Student: The target is a putative bacterial tRNA (cytidine(34)-2'-O)-methyltransferase.

Target sequence: MMFNIVLVEPEIPQNAGNIARTCAATGSRLHMVRPFGFEISDKYLKRAGLDYWHLVDISYYDSFDELREKFPASRFFYFTTKGRRRHSDETFRDGDFLVFGKETKGLPEELLLRHPGECLRIPMFSEARSLNLSNSVAVAVYEALRQTGYEGLTDRGELHEHTWAESERK

Starting minibinder: SDDEEDEEIDKVLFEQLAGRALDLLRNGYDDEQKDVIYQMLESALEFYNGDDEEMAEILAEVRAEFKKNGLEV

Predicted starting complex, target first:
């Protein structure tokens, strides 16, 4: 099970780094649409602490239209606080694209207007605040993963110095 | 040297992030952008060097602009 994360014009390198870590942990592909608010060269990535960048399948695009042209049969869902559908009300499928905008402005409203049934909102208390971009991505990806049963992910753990069996003493 | 290159990269990253925070503070922002201003400042501070006079001047300018907007730094 694999999902595609799209960042349109991301502005803060630490958010992109956190998202790359989420993609590495979930087997998600990352799609980056220019322009960026930071440099992508190896020296800048290393200095900015983007340790997971090289572990992720990352593609770069000069526009969102370019990305859509390469995936004409794929489904795209636009995460926005302006959406009128809850993200959990959508039924996600393998290969879906989850699209996120820049930190300062989100996605262009012209784009959202062309896709009204595909704009999704993560519920939260106040319209005056939004989640940090990397948190929004994590919430969205893990809802899609929950719906699809976390296929291929490790979902059980062990204690380091004890065993879970010890809790069964009666 | 690697240290000099790291310092120049830090300066570029700091100035880009701090400069964008300044632009938002000076040109108007909404409540969502206020959170982004704080994120940009936090991000910029990871690259800050107080011995660099240009960085110190920019940070002082950012802090002054925060104060003019009634925001805490």

Tutor: All structures and binding effects here are computed estimates that only experiments could confirm.

Student: How would you rate D31E+D35T as a change to the binder?

Tutor: Harmful, most likely, by the prediction. In the binder's second helix, D35 forms a salt bridge with target R129, which neutral threonine cannot replace. Position 31 has no lasting contact either way, so the lost bridge is the likelier cause. The starting design remains the parent sequence.

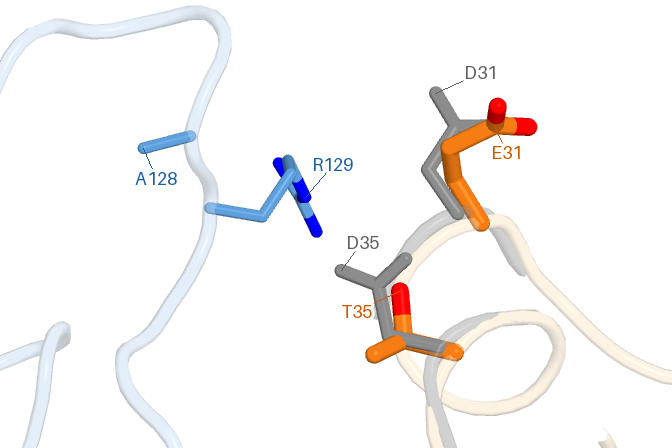
D31E+D35T near target A128 and R129, with old side chains gray, new ones orange and target residues blue. Dashes in these pictures mark polar contacts in a single prediction; the text follows the consensus of the predictions, so the two can differ.

Student: Should E5F+Q33L bind worse than the parent sequence?

Tutor: Yes, it is predicted to. F5, in the first helix, still touches target K43 but gives up the salt bridge. L33 stays against target T104 but cannot hydrogen-bond to its backbone. Both mutations trade a polar link for plain contact.

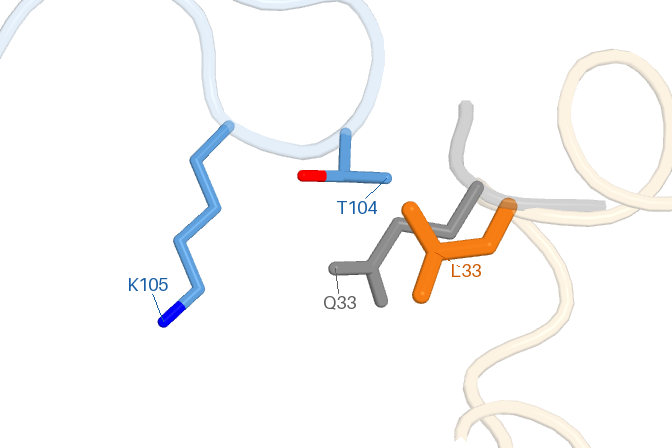
Q33L with target T104 and K105.

Student: Does L13V+Q39K still hold onto the target as well?

Tutor: No, its predicted hold is far weaker. The smaller V13 still meets target Y44, but K39 loses glutamine's hydrogen bonds to target N15 and N132. A long, positive side chain may fit poorly among those amides.

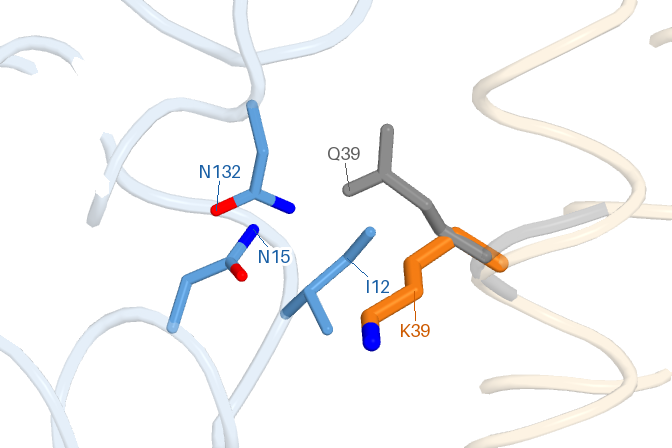
Q39K with target I12, N15 and N132.

Student: Does L17Y+L24M tend to improve or spoil binding?

Tutor: It spoils predicted binding badly. Y17 keeps leucine's contact with target P13 and adds F38, while position 24 only grazes target T104 either way. Elsewhere, binder D6 loses its bridge to target R47, and binder Q33 its hydrogen bond. Perhaps the ring shifts the fit.

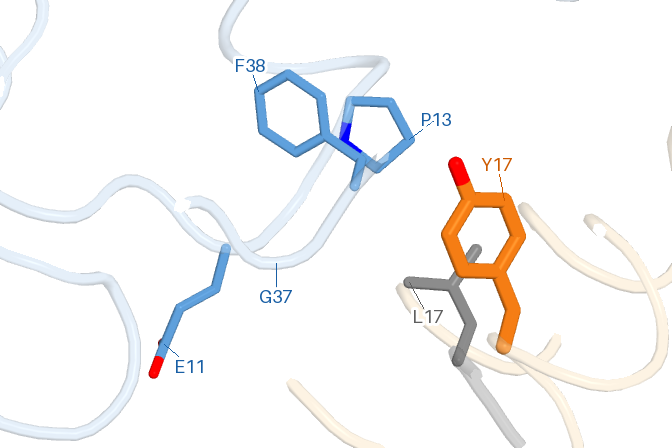
L17Y with target E11, P13, G37 and F38.

Student: Does M40D+E46P make the association less stable?

Tutor: Yes, far less in the prediction, which finds no reliable binding arrangement. Binder M40 normally rests against target E11 and I12, and binder E46 hydrogen-bonds to target Q14. Aspartate could repel E11 and proline could disrupt the second helix, but their effects cannot be separated.

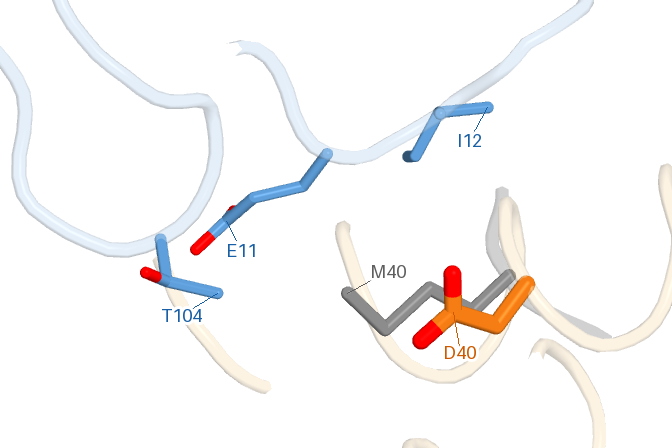
M40D with target E11, I12 and T104.

Student: How does R20N+D31S change affinity?

Tutor: It probably lowers it, as modelled. R20 reaches from the first helix to hydrogen-bond with the backbone of target E11 and G37; the shorter asparagine keeps only the G37 link. S31 merely brushes target R129, and binder E5 loses its salt bridge.

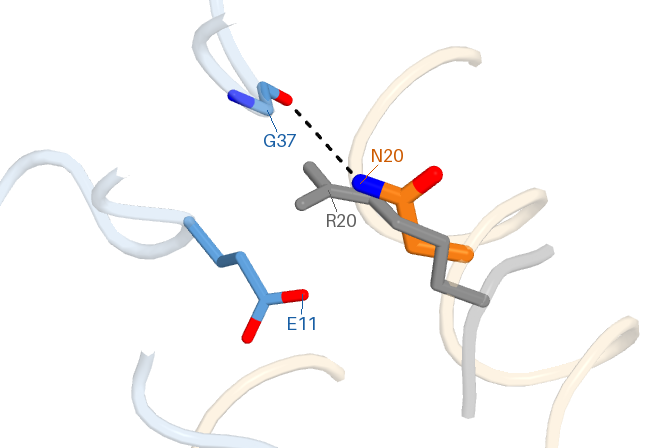
R20N with target E11 and G37.

Student: How do you rate E5Q+L24F?

Tutor: Harmful, the prediction suggests. F24 makes fuller contact with target T104 than leucine does, but Q5 hardly reaches target K43. Glutamine resembles glutamate without the charge, so the missing salt bridge plausibly matters.

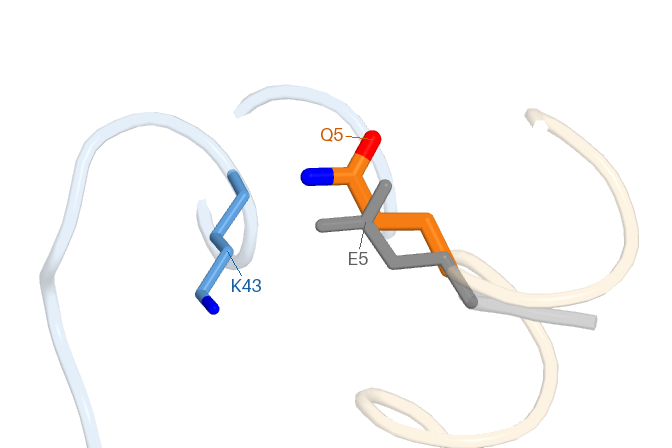
E5Q with target K43.

Student: Should L17I+R20Y bind worse than the parent sequence?

Tutor: Yes, worse binding is expected. I17 preserves the contact with target P13. Y20 still lies against target G37 and bonds to its backbone, but loses E11, suggesting that a large side chain alone cannot replace arginine.

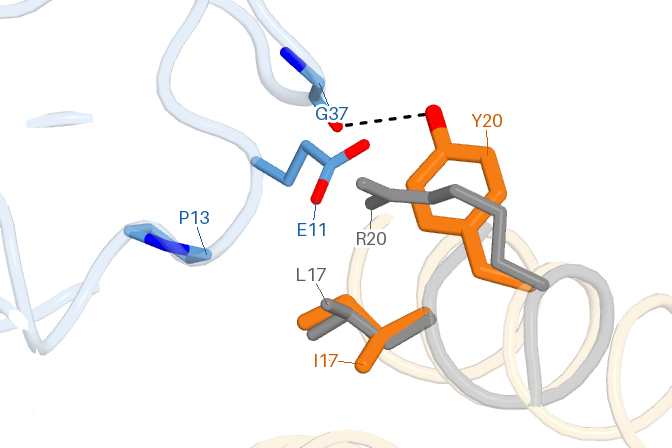
L17I+R20Y with target E11, P13 and G37.

Student: Does E5D+R20N hold on as well as before?

Tutor: No, less well in the model. D5 keeps the negative charge but loses steady contact with target K43, presumably because it is shorter. N20 again bonds to target G37 without E11.

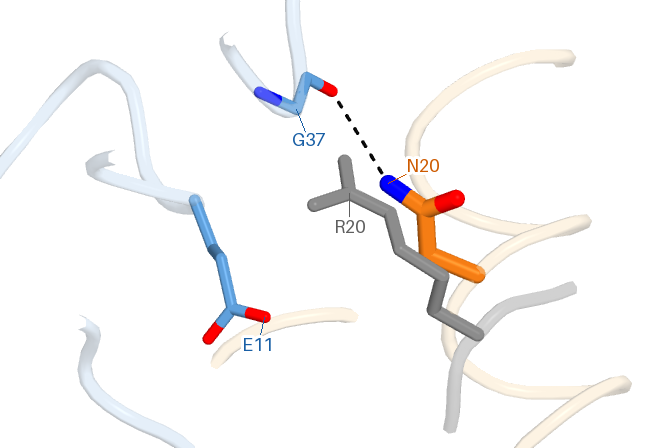
R20N with target E11 and G37.

Student: Does R20Q+V36A improve or spoil binding?

Tutor: It tends to spoil it, as computed. Q20 only skims target E11 and G37, without arginine's hydrogen bonds. A36 still touches target E103 and T104, though with less nonpolar surface than valine. Either mutation could contribute.

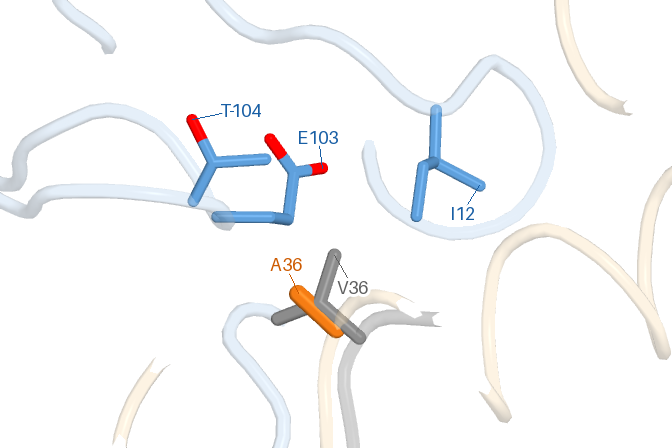
V36A with target I12, E103 and T104.

Student: Does V12L+F47M make the association less stable?

Tutor: Yes, predicted stability falls. L12 keeps target Y44 as its partner, and M47 keeps target A48. Binder M40 loses touch with target E11, but the contacts offer no clear explanation.

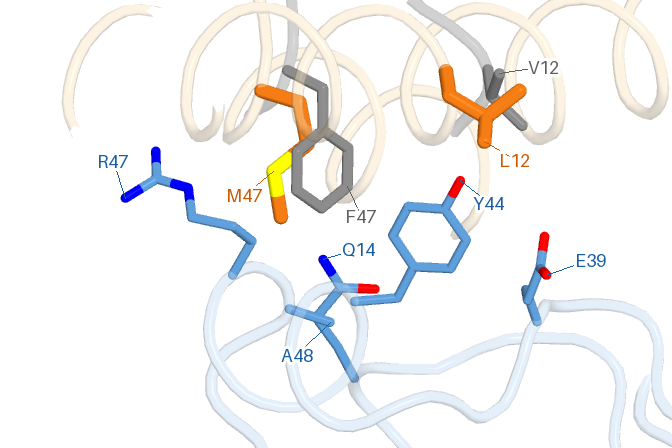
V12L+F47M with target Q14, E39, Y44, R47 and A48.

Student: What does Q16M+L17N do to affinity?

Tutor: It lowers predicted affinity sharply. M16 settles against target F38, which glutamine only brushes, but N17 nearly loses target P13. A polar amide is probably a poor substitute for leucine against that nonpolar ring.

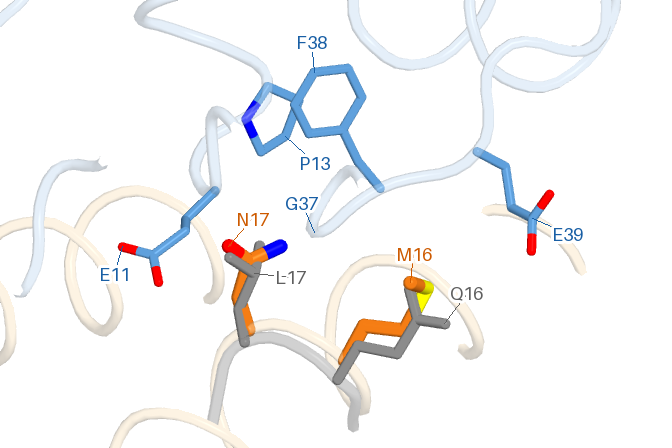
Q16M+L17N with target E11, P13, G37, F38 and E39.

Student: How would you rate L13Y+Q39E?

Tutor: Beneficial, most likely, by the prediction. Where leucine meets only target Y44, tyrosine also reaches P13, F38 and A48, and hydrogen-bonds to the backbone of target E39 and Y44. Its ring and hydroxyl seem to suit a nonpolar pocket with available backbone groups. Binder E39 keeps the bond to target N132 but loses N15. Neither mutation is tested alone, and both enter the new parent sequence.

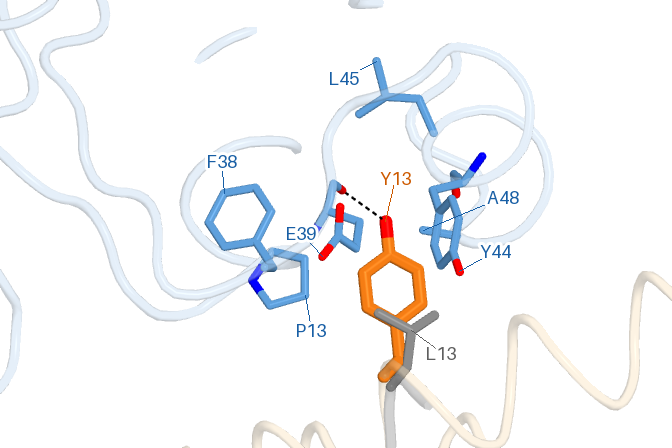
L13Y with target P13, F38, E39, Y44, L45 and A48.

Student: Should K34R+M40F bind worse than this new parent?

Tutor: No, it is predicted to bind better. F40 keeps methionine's contacts with target E11 and I12 and adds T104, perhaps filling the space more fully. R34 sits near the like-charged target R129, hardly an obvious gain over a lysine with no steady partner. Binder R20 exchanges its backbone bonds for a salt bridge with target E11, and binder E39 now bonds to target N15. Both mutations carry forward.

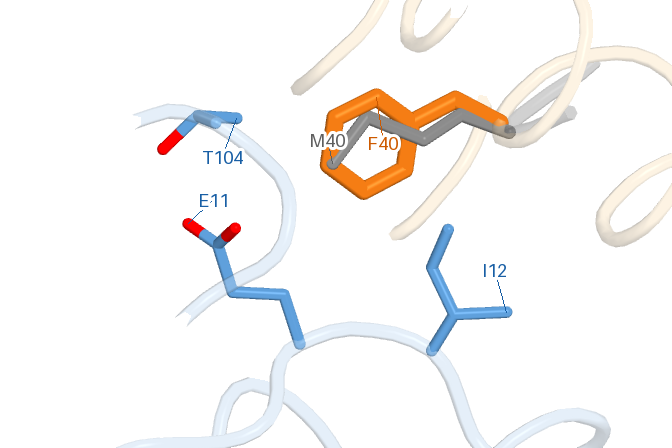
M40F with target E11, I12 and T104.

Student: Does D10Y+D31H still hold on as well?

Tutor: No, its modelled hold is weaker. Y10 loses aspartate's salt bridge to target R47. In the current parent, D31 touches target R129 and bonds to it through its own backbone, whereas H31 makes no lasting contact. Binder Y13 also loses some contacts. New bridges from binder D2 and E5 to R47 apparently do not compensate.

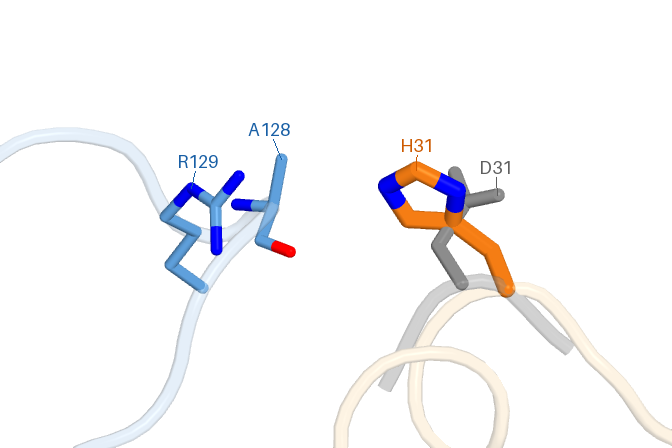
D31H with target A128 and R129.

Student: Does D31L+F40H improve or spoil binding?

Tutor: It seems to do neither in the prediction. L31 stays against target R129 without the hydrogen bond, and H40 retains only target I12. Binder R20 trades its bridge with target E11 for a backbone bond, and binder L17 gains contact with I12. Such changes may balance out, and the parent sequence stays.

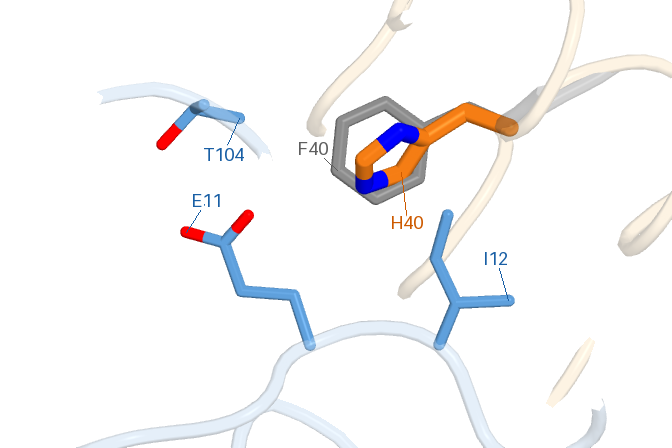
F40H with target E11, I12 and T104.

Student: Which candidate is best overall?

Tutor: The one carrying L13Y+K34R+Q39E+M40F, which has a confidently modelled interface and is predicted to bind better than the start.

Final sequence: SDDEEDEEIDKVYFEQLAGRALDLLRNGYDDEQRDVIYEFLESALEFYNGDDEEMAEILAEVRAEFKKNGLEV

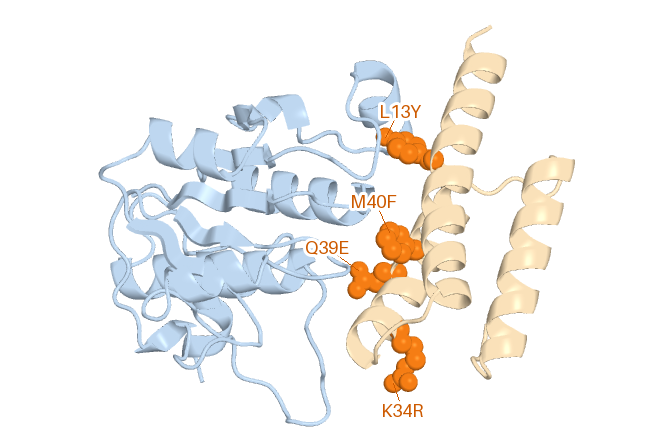
The final complex, with the target pale blue, the binder pale orange and side chains differing from the start as orange spheres.

Student: What does this target want from a binder?

Tutor: Every candidate pairs mutations, so preferences at single positions are inferences. On the binder's first helix, the predictions favor glutamate at 5 for target K43 and acidic residues at 6 and 10 for R47. They favor nonpolar I9 and V12 against target Y44, tyrosine at 13 among F38, Y44 and A48, leucine at 17 against P13, and arginine at 20 for E11.

On the second helix, they favor binder D35 opposite target R129, Q33 and V36 beside target T104, and glutamate or glutamine at 39 for target N15 and N132. Position 40 suits a bulky, uncharged side chain against target I12, with phenylalanine in the best design and histidine apparently tolerated. Binder S43 hydrogen-bonds to target Q14, and binder F47 covers target A48.

The predictions argue against removing the acidic side chains, shortening E5 or replacing R20. The largest predicted losses come in candidates with lysine at 39, tyrosine or asparagine at 17, or aspartate at 40 together with proline at 46.